The target was a DUF6522 family protein from Roseobacteraceae, or possibly one domain of it.

Target sequence: MKLSLANGQVTVDGADLAPLLAMEPDGLRRKMRDGDVRILSETGEGDDAGRQRVTFWTKQWRVRLTCDAEGVVVKQSRARIGP

Starting antibody Fv, with VH and VL each numbered sequentially: VH: EVQLVESGGGLIQPGGSLRLSCAASGLTVSISDMSWVRQAPGKGLEWVSVILRSGQTDYADSVKGRFTISRDNSKNTLYLQMNSLRAEDTAVYYCARSGINSTSWGQGTLVTVSS VL: DIQMTQSPSSLSASVGDRVTITCQASQDIIDELNWYQQKPGKAPKLLIYDADNLRTGVPSRFSGSGSGTDFTFTISSLQPEDIATYYCQQSVLLPETFGQGTRLEIK

Backbone model:
């Protein structure tokens, strides 16, 4: 998986993200529009310089993706956080 | 180099209001995820609030409805508006920006809520 | 919310001793646990991120391990400058809750 890096921002293709959050792409788009998905963006320093990390929360799932300077995902984690 | 400088703390009576400020340099507040964390004297760290890059906010239950996190992008400054203050809100308040392997913290500003 | 429980609450040890602090999460947080050091009058300082990754510039006597719900922070040979309070913090769910802290003193 490769993430988009532009203007200091990391974005994830909805078609790639939706299955990780256990939903369909159209369902994800609606939740994003409605503000029902929280997004955190972080950068790395030192040994992780050039890396970026993005975290997505719904009521049920938390997905975290870490990418290198090229946008290639180097770590992915997924935690169930609700029913 | 990231620097975060909190201000606006002081002594206030219960029921009063204060606005805390966090002036940032070395990062851009409008595209950062910024938090407030507090520490009561002699106690541990307590997460208070976050404002995400998107503008979405979240609060600890103990402050929800009384505190409002906001930012002024033209001043590169984060704020915490604290209303209906209680004695249990007495703490040092830190602003913070988290990273993968680092968290930038300010030096904190003391809020004392006492008669 | 995810509850974080640290043990012990306080601890005294001699210079050169091995020190161990544990942290337990109320639910699975994978490896997404951070360890902070806080010296009196100062802001917390991140030492270890994602359970076992030592931040650049942190002395190698500090280490972390664990996954799931049970995590361990270790100082292999205690030094006088390690006097501080240590906190774990989970980063899986907002609010990113802290443990109650462990005060470390030198005998």
């Amino acid at each position: 998986m490769k993430l988009s890096l532009a203007n200091g921002q990391v974005t994830v293709d909805g078609a790639d993200l939706a299955p990780l959050l256990a939903m369909e792409p159209d369902g994800l788009r609606r939740k994003m529009r409605d503000g029902d998905v929280r997004i955190l963006s972080e950068t790395g320093e030192g040994d992780d310089a050039g890396r970026q990390r993005v975290t997505f929360w719904t009521k049920q799932w938390r997905v975290r993706l870490t990418c290198d300077a090229e946008g290639v995902v180097v770590k992915q984690s997924r935690a169930r956080i609700g029913p | 180099e990231v620097q975060l400088v909190e201000s606006g703390g002081g002594l206030i009576q219960p029921g009063g209001s204060l606005r805390l400020s966090c002036a940032a340099s070395g990062l851009t507040v409008s595209i950062s995820d910024m938090s407030w964390v507090r520490q009561a004297p002699g106690k541990g760290l307590e997460w208070v609030s976050v404002i995400l890059r998107s503008g979405q906010t979240d609060y600890a239950d103990s402050v929800k409805g009384r505190f409002t996190i906001s930012r002024d992008n033209s001043k590169n400054t984060l704020y915490l508006q604290m209303n209906s203050l209680r004695a249990e809100d007495t703490a040092v308040y830190y602003c913070a920006r988290s990273g993968i392997n680092s968290t930038s913290w300010g030096q904190g500003t003391l809020v004392t809520v006492s008669s | 919310d995810i509850q974080m429980t640290q043990s012990p609450s306080s601890l005294s040890a001699s210079v050169g001793d091995r020190v161990t602090i544990t942290c337990q999460a109320s639910q699975d947080i994978i490896d997404e646990l951070n360890w902070y050091q806080q010296k009196p009058g100062k802001a917390p300082k991140l030492l270890i991120y994602d359970a076992d990754n030592l931040r650049t510039g942190v002395p190698s006597r500090f280490s972390g391990s664990g996954s799931g719900t049970d995590f361990t922070f270790t100082i292999s040979s205690l030094q006088p400058e390690d006097i501080a309070t240590y906190y774990c913090q989970q980063s899986v769910l907002l609010p990113e809750t802290f443990g109650q802290g462990t005060r470390l003193e030198i005998k």

All structures and binding outcomes were computed from models of the complex, and none was measured.

The first candidate, VL E32L/L94N, was predicted to bind far less avidly than its parent, the starting design. VL Glu32 had formed salt bridges with target Arg62 and Arg64 and a hydrogen bond with Ser77, while VL Leu94 had rested against target Trp57. Leucine cannot replace those polar bonds, and asparagine offers an indole little nonpolar surface. The variant had no reliable modeled pose, so these explanations remained inferences.

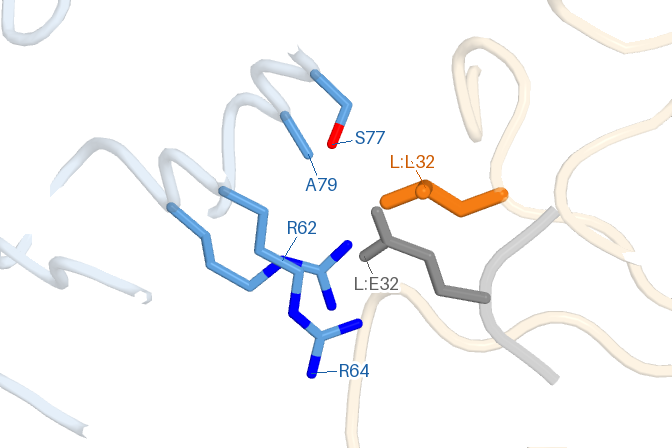
VL E32L near target Arg62, Arg64 and Ser77, with the old side chain gray, the new one orange and target residues blue. Here and below, any dashes link polar atoms that lie close in one sampled model; the description keeps to bonds found in a majority of the models.

Against the parent, VH Q56V/VL E32Y likely lost heavily on binding. VH Gln56 had hydrogen-bonded to the backbone of target Gly35, which a valine side chain cannot do. Tyrosine at VL 32 put a bulky, neutral ring in place of the carboxylate that had paired with two target arginines. Again, no dependable complex emerged.

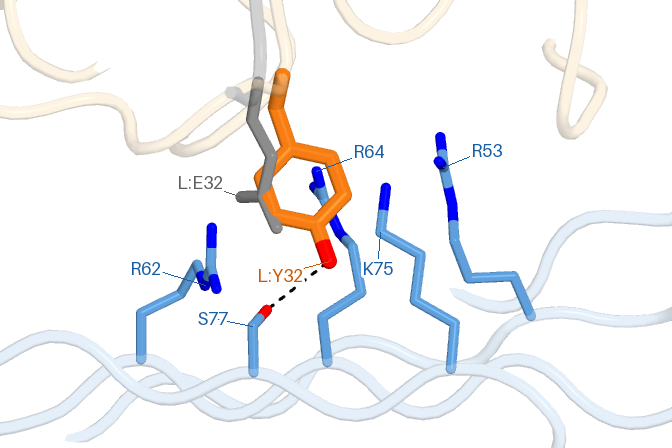
VL E32Y near target Arg62, Arg64 and Ser77.

For VH G99L with VL E32R/T56I/V92N, affinity was estimated to be far below the parent's. VH Gly99 had only grazed the target, VL Thr56 had hydrogen-bonded to target Asp47, and the backbone of VL Val92 had bonded to target Trp57. Reversing the charge at VL 32 plausibly repelled target Arg62 and Arg64, but four substitutions and an uncertain pose left the cause open.

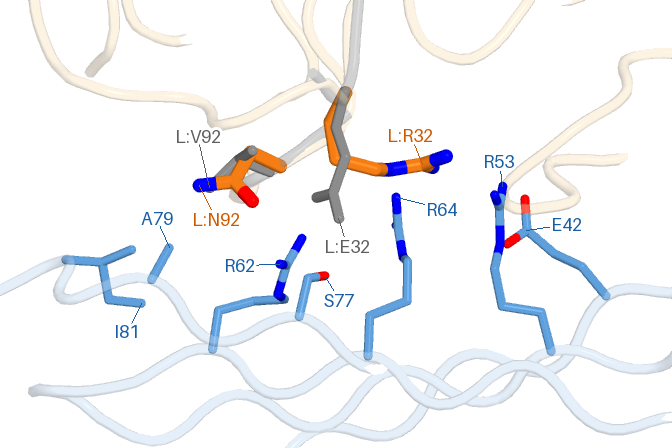
VL E32R/V92N, overlaid on the parent's pose, near target Arg62, Arg64 and Ala79.

VH N101D/VL V92F was predicted to bind more avidly than the parent. In CDR-H3, VH Asn101 had hydrogen-bonded to the target backbone at Glu45, whereas aspartate bonded along the loop at Glu45, Gly46, Asp47 and Asp48. A carboxylate can accept bonds from successive backbone NH groups, which may have outweighed the like charge of target Asp48. In CDR-L3, VL Phe92 kept the backbone bond to target Trp57, added one to Arg62, and packed against Arg62, Ala79 and Ile81. Either substitution could have helped, and this candidate became the parent.

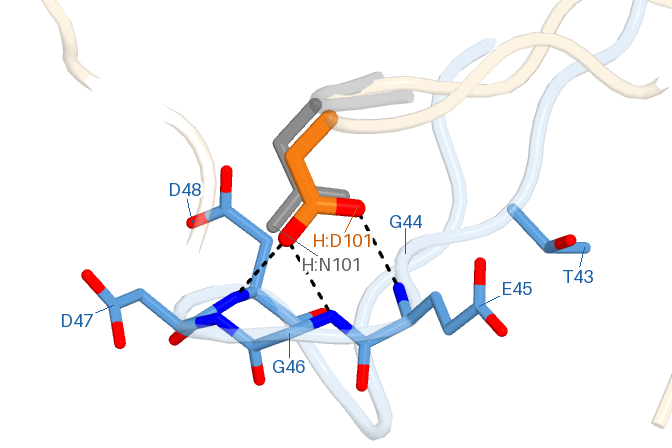
VH N101D beside the target loop from Gly44 to Asp48.

Compared with this new parent, VH D58S/D101N likely lost on binding. Serine at VH 58 reduced a salt bridge with target Arg38 to a hydrogen bond. Restoring VH Asn101 gave up the bonds to the target backbone at Gly46, Asp47 and Asp48. Both losses were plausible causes.

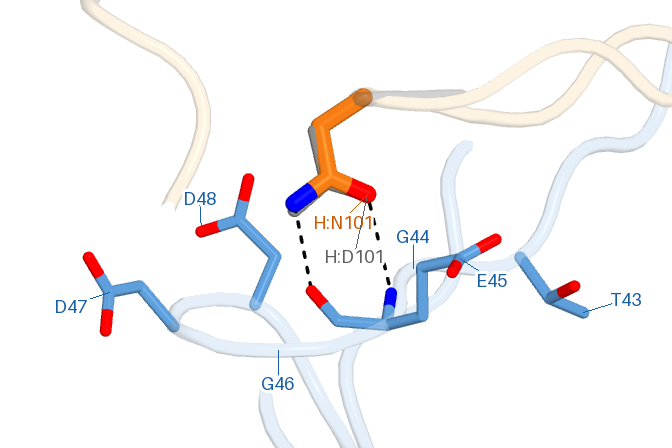
VH D101N beside target Glu45, Gly46, Asp47 and Asp48.

The affinity of VH D101E/S102D with VL T56H/S91R was estimated to be lower than the parent's. The pose shifted, and the longer VH Glu101 paired with target Arg51 instead of bonding along the loop. VH Asp102 lost serine's hydrogen bond to target Glu45 and lay near the like-charged Asp47. Neither new VL side chain held a steady contact. Keeping the charge at VH 101 had not preserved its interactions in this combination.

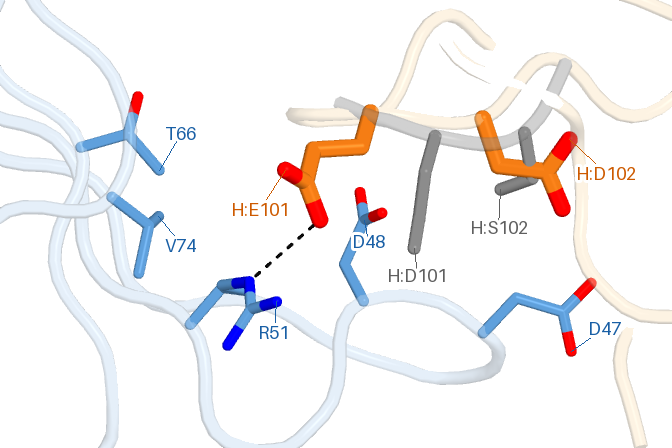
VH D101E/S102D near target Asp47, Asp48 and Arg51, with the parent overlaid on the new pose.

VH R53F/VL L94K was expected to bind much less avidly than the parent. VH Arg53 had hydrogen-bonded to target Ser41 and the backbone of Val10, a role closed to a phenyl ring. Lysine at VL 94 replaced leucine's contact with target Trp57 by a charged side chain. The model could not place this candidate with confidence.

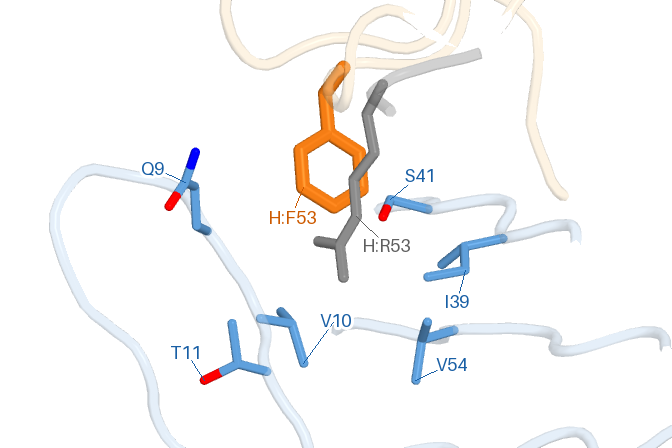
VH R53F, overlaid on the parent's pose, near target Gln9, Val10 and Ser41.

Against the parent, VH D33W/I100Y with VL Y49N/T56R likely lost by a wide margin. VH Ile100 had fitted among target residues 42–44, 48 and 51–53, pairing backbones with Thr43. Tyrosine still packed there but lost that pairing. VH Trp33 gave up aspartate's hydrogen bond to the backbone of target Ser41, and VL Asn49 made no lasting contact. A new salt bridge from VL Arg56 to target Asp47 apparently could not compensate.

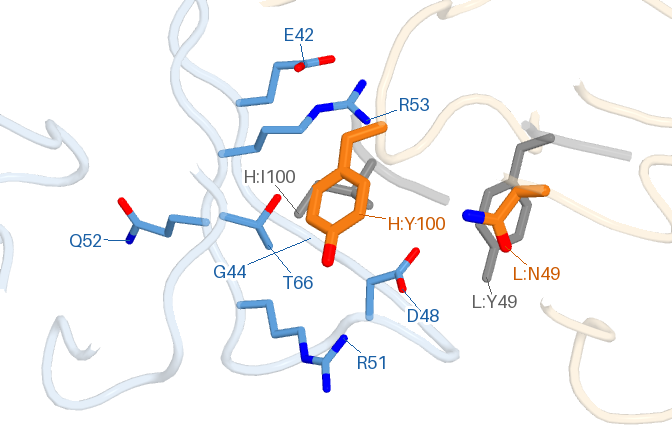
VH I100Y/VL Y49N near target Glu42, Asp48, Arg51 and Arg53.

VH D101K/S102N had an estimated affinity far below the parent's, and no trustworthy pose. Lysine might seem a natural partner for an acidic target loop, but VH Asp101 had been bonding to that loop's backbone, and an ammonium group cannot accept hydrogen bonds. The second substitution also removed the serine hydroxyl that had engaged target Glu45.

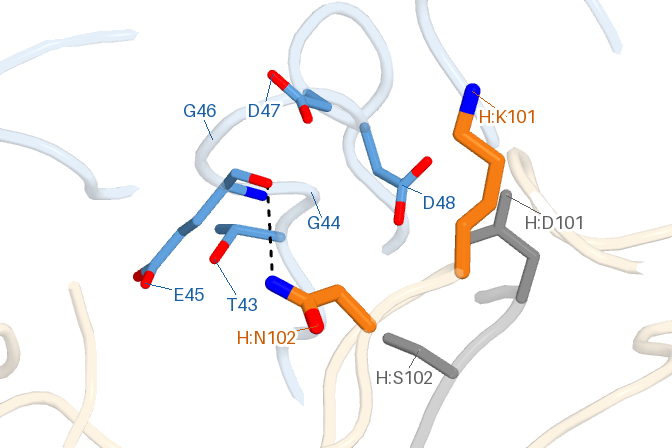
VH D101K/S102N beside target Glu45, Gly46, Asp47 and Asp48.

VL D50Q/S91W was predicted to bind about as well as the parent. Glutamine at VL 50 surrendered a salt bridge with target Arg53. Tryptophan at VL 91, where serine had made little contact, packed against target Arg53 and Arg64, as suits an aromatic ring beside arginines. Gain and loss may have canceled, and the parent was retained.

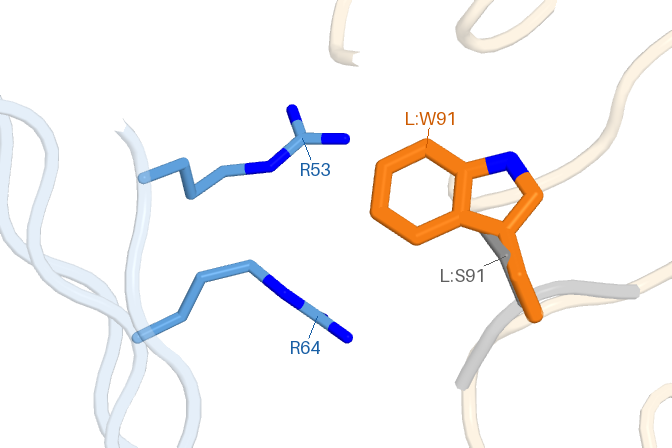
VL S91W near target Arg53 and Arg64.

Relative to the parent, VH S98Y/VL F92Y likely lost heavily on binding. VH Ser98 had lain at the edge of contact with target Ser41 and Glu42, and tyrosine there found no steady partner. VL Tyr92 touched target Ala79 and bonded to the backbone of Arg80, but lost phenylalanine's contacts with Trp57, Arg62 and Ile81. The whole pose moved, perhaps because one of the larger side chains did not fit.

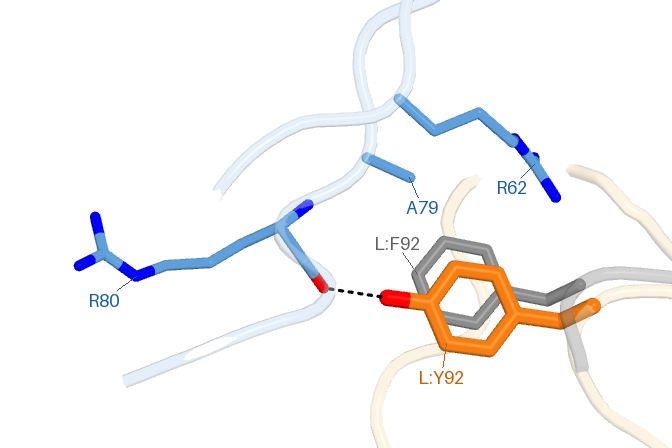
VL F92Y near target Arg62, Ala79 and Arg80, with the parent overlaid on the new pose.

The estimated affinity of VH L52I/VL E32M was much lower than the parent's. VH Leu52 had packed against target Arg38, and isoleucine's different branching may have disturbed that fit. Methionine at VL 32 had roughly glutamate's reach but could not form its salt bridges. Like the earlier candidates substituted there, this one lacked a reliable pose.

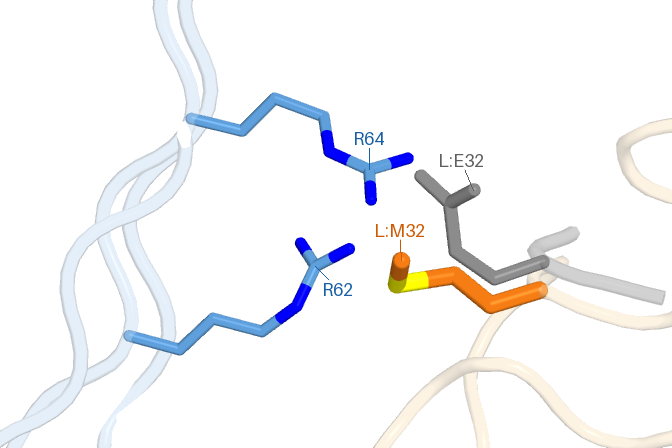
VL E32M, overlaid on the parent's pose, near target Arg62 and Arg64.

VH R97Y/G99S/D101S/S102A was predicted to bind far less avidly than the parent. VH Tyr97 preserved a hydrogen bond to target Thr43, and VH Ser99 gained contact with target Glu45. However, VH Ser101 bonded to the loop backbone only at Glu45, and VH Ala102 lacked the hydroxyl that had bonded to that residue. The thinner polar network was a likely cause.

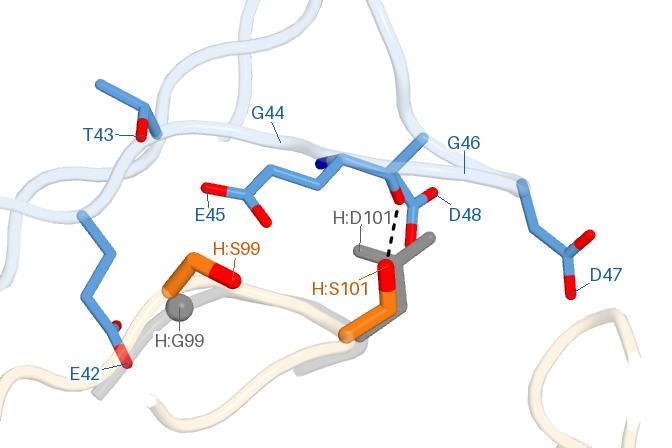
VH D101S/G99S beside the target segment from Glu42 to Asp48.

Against the parent, VH L52M/D101G/S102Y with VL D50Q likely lost by a large margin. Glycine removed the loop-binding carboxylate at VH 101, tyrosine added bulk at VH 102, and methionine altered the side chain that had met target Arg38. The salt bridge from VL Asp50 to target Arg53 was also forfeited. Without a credible pose, these effects could not be separated.

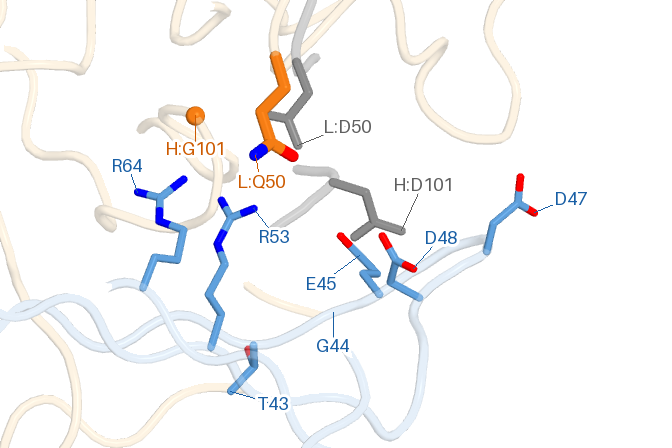
VH D101G/VL D50Q, overlaid on the parent's pose, near target Glu45, Asp48 and Arg53.

The affinity of VH D33N/G99Q was estimated to be higher than the parent's. In CDR-H1, VH Asn33 kept aspartate's packing on target Leu40 and its bond to the backbone of Ser41, while shedding a negative charge near an acidic stretch of the target. VH Gln99, unlike glycine, could hydrogen-bond to target Thr43 and pack against Thr43 and Glu45. Both substitutions were carried forward in the new parent.

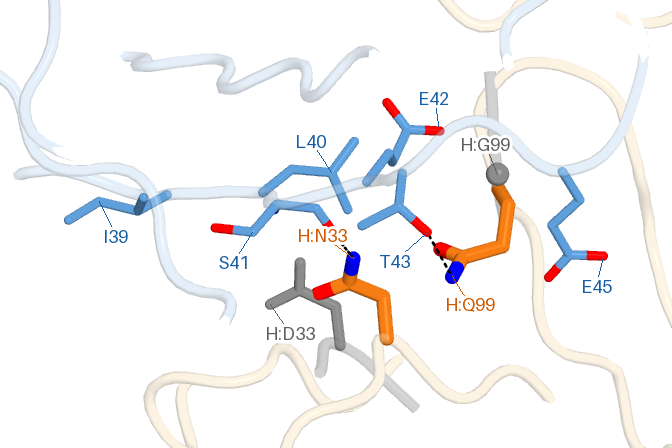
VH D33N/G99Q near target Leu40, Ser41, Thr43 and Glu45.

VH S54N with VL E32S/D52T/L94I was expected to bind more avidly than that parent. VL Ser32 traded the salt bridges with target Arg62 and Arg64 for a hydrogen bond to Arg62. The charge was therefore dispensable in this setting, and a small polar residue may have fitted where larger replacements had not. VL Ile94 packed against target Arg38 and Trp57, where leucine had by then retained little contact. VH Asn54 only brushed target Ile39, and VL Thr52 made no steady contact. No single substitution could be credited, and all four passed into the next parent.

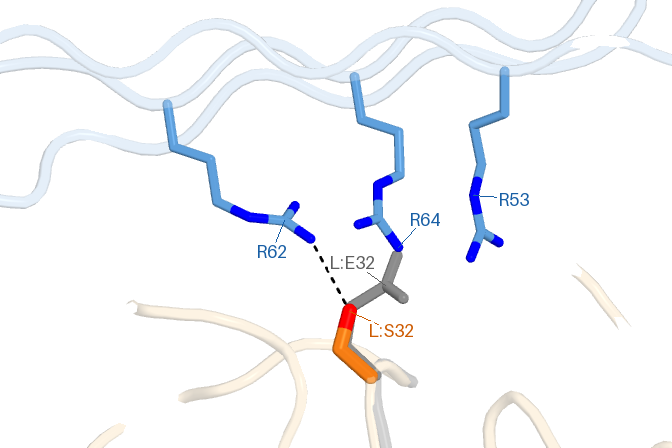
VL E32S near target Arg53, Arg62 and Arg64.

Against this parent, the reversion VH N33D/Q99G likely lost on binding. VH Asp33 made the same contacts as asparagine, whereas VH Gly99 gave up the bond to target Thr43 and the packing on Glu45. This supported the value of the pair in a second background. The contacts pointed to VH Gln99, although an effect of charge at VH 33 remained possible.

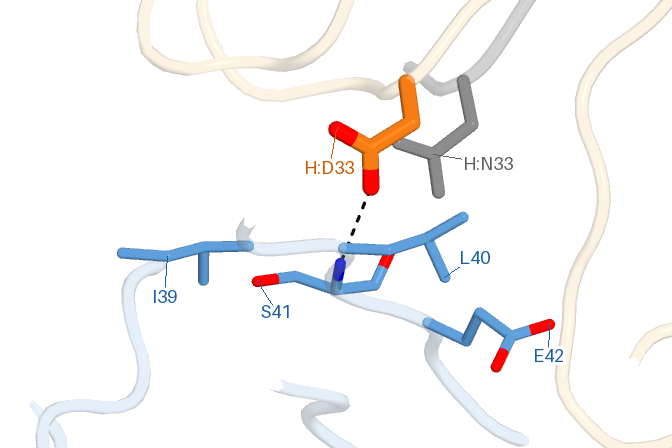
VH N33D near target Leu40, Ser41 and Glu42.

VH D101S with VL Y49Q/S91L/L93R had an estimated affinity below the parent's. VH Ser101 held only target Asp48 in place of the run of backbone bonds, and VL Gln49 lost tyrosine's hydrogen bond and packing with that same residue. VL Leu91 remained marginal, while VL Arg93 packed on target Ile81 as leucine had. A looser hold on the acidic loop probably explained the result.

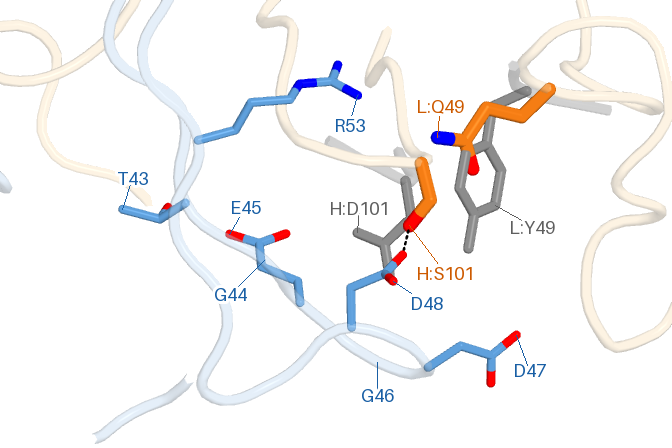
VH D101S/VL Y49Q near target Glu45, Gly46, Asp47 and Asp48.

The best design overall thus carried VH D33N/S54N/G99Q/N101D and VL E32S/D52T/V92F/L94I. Its interface was modeled with confidence, and it was predicted to bind far better than the starting Fv.

Final sequence: VH: EVQLVESGGGLIQPGGSLRLSCAASGLTVSISNMSWVRQAPGKGLEWVSVILRNGQTDYADSVKGRFTISRDNSKNTLYLQMNSLRAEDTAVYYCARSQIDSTSWGQGTLVTVSS VL: DIQMTQSPSSLSASVGDRVTITCQASQDIIDSLNWYQQKPGKAPKLLIYDATNLRTGVPSRFSGSGSGTDFTFTISSLQPEDIATYYCQQSFLIPETFGQGTRLEIK

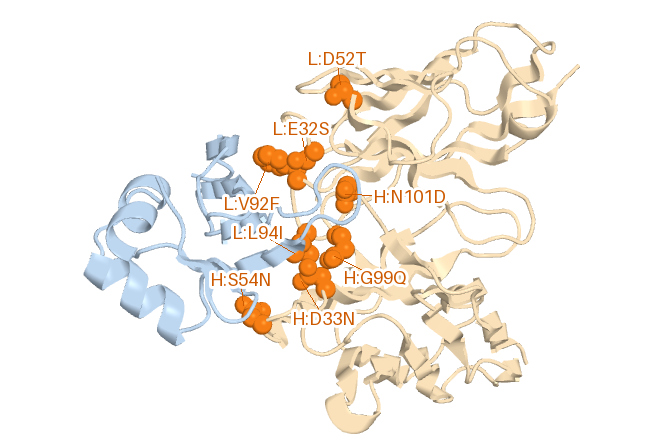
The final complex, with the target pale blue, the binder pale orange and side chains that differ from the start as orange spheres.

The predictions favored a CDR-H3 fitted closely to target residues 42–48: glutamine at VH 99 beside Thr43, isoleucine at VH 100 for packing and backbone pairing, aspartate at VH 101 for the loop backbone, and serine at VH 102 for Glu45. VL Tyr49 and Thr56 added hydrogen bonds to target Asp48 and Asp47. Along the target segment from Gly35 to Ser41, the favored design used polar side chains at VH 33 and 56, with VH Leu52 and Asp58 meeting Arg38 and VH Arg53 reaching the nearby Gly8 and Gln9. On the light-chain side, the models preferred phenylalanine at VL 92 and aliphatic residues at VL 93 and 94 against target Trp57, Ala79 and Ile81, with serine or glutamate at VL 32 facing Arg62.

The predictions disfavored candidates with hydrophobic, aromatic or basic residues at VL 32, with replacements for VH Asp101, or with tyrosine in the VH CDR-H3. Because substitutions were always tested in combination, these preferences were inferences. Together they suggested that this target rewarded backbone hydrogen bonds and close fit more consistently than simple matching of opposite charges.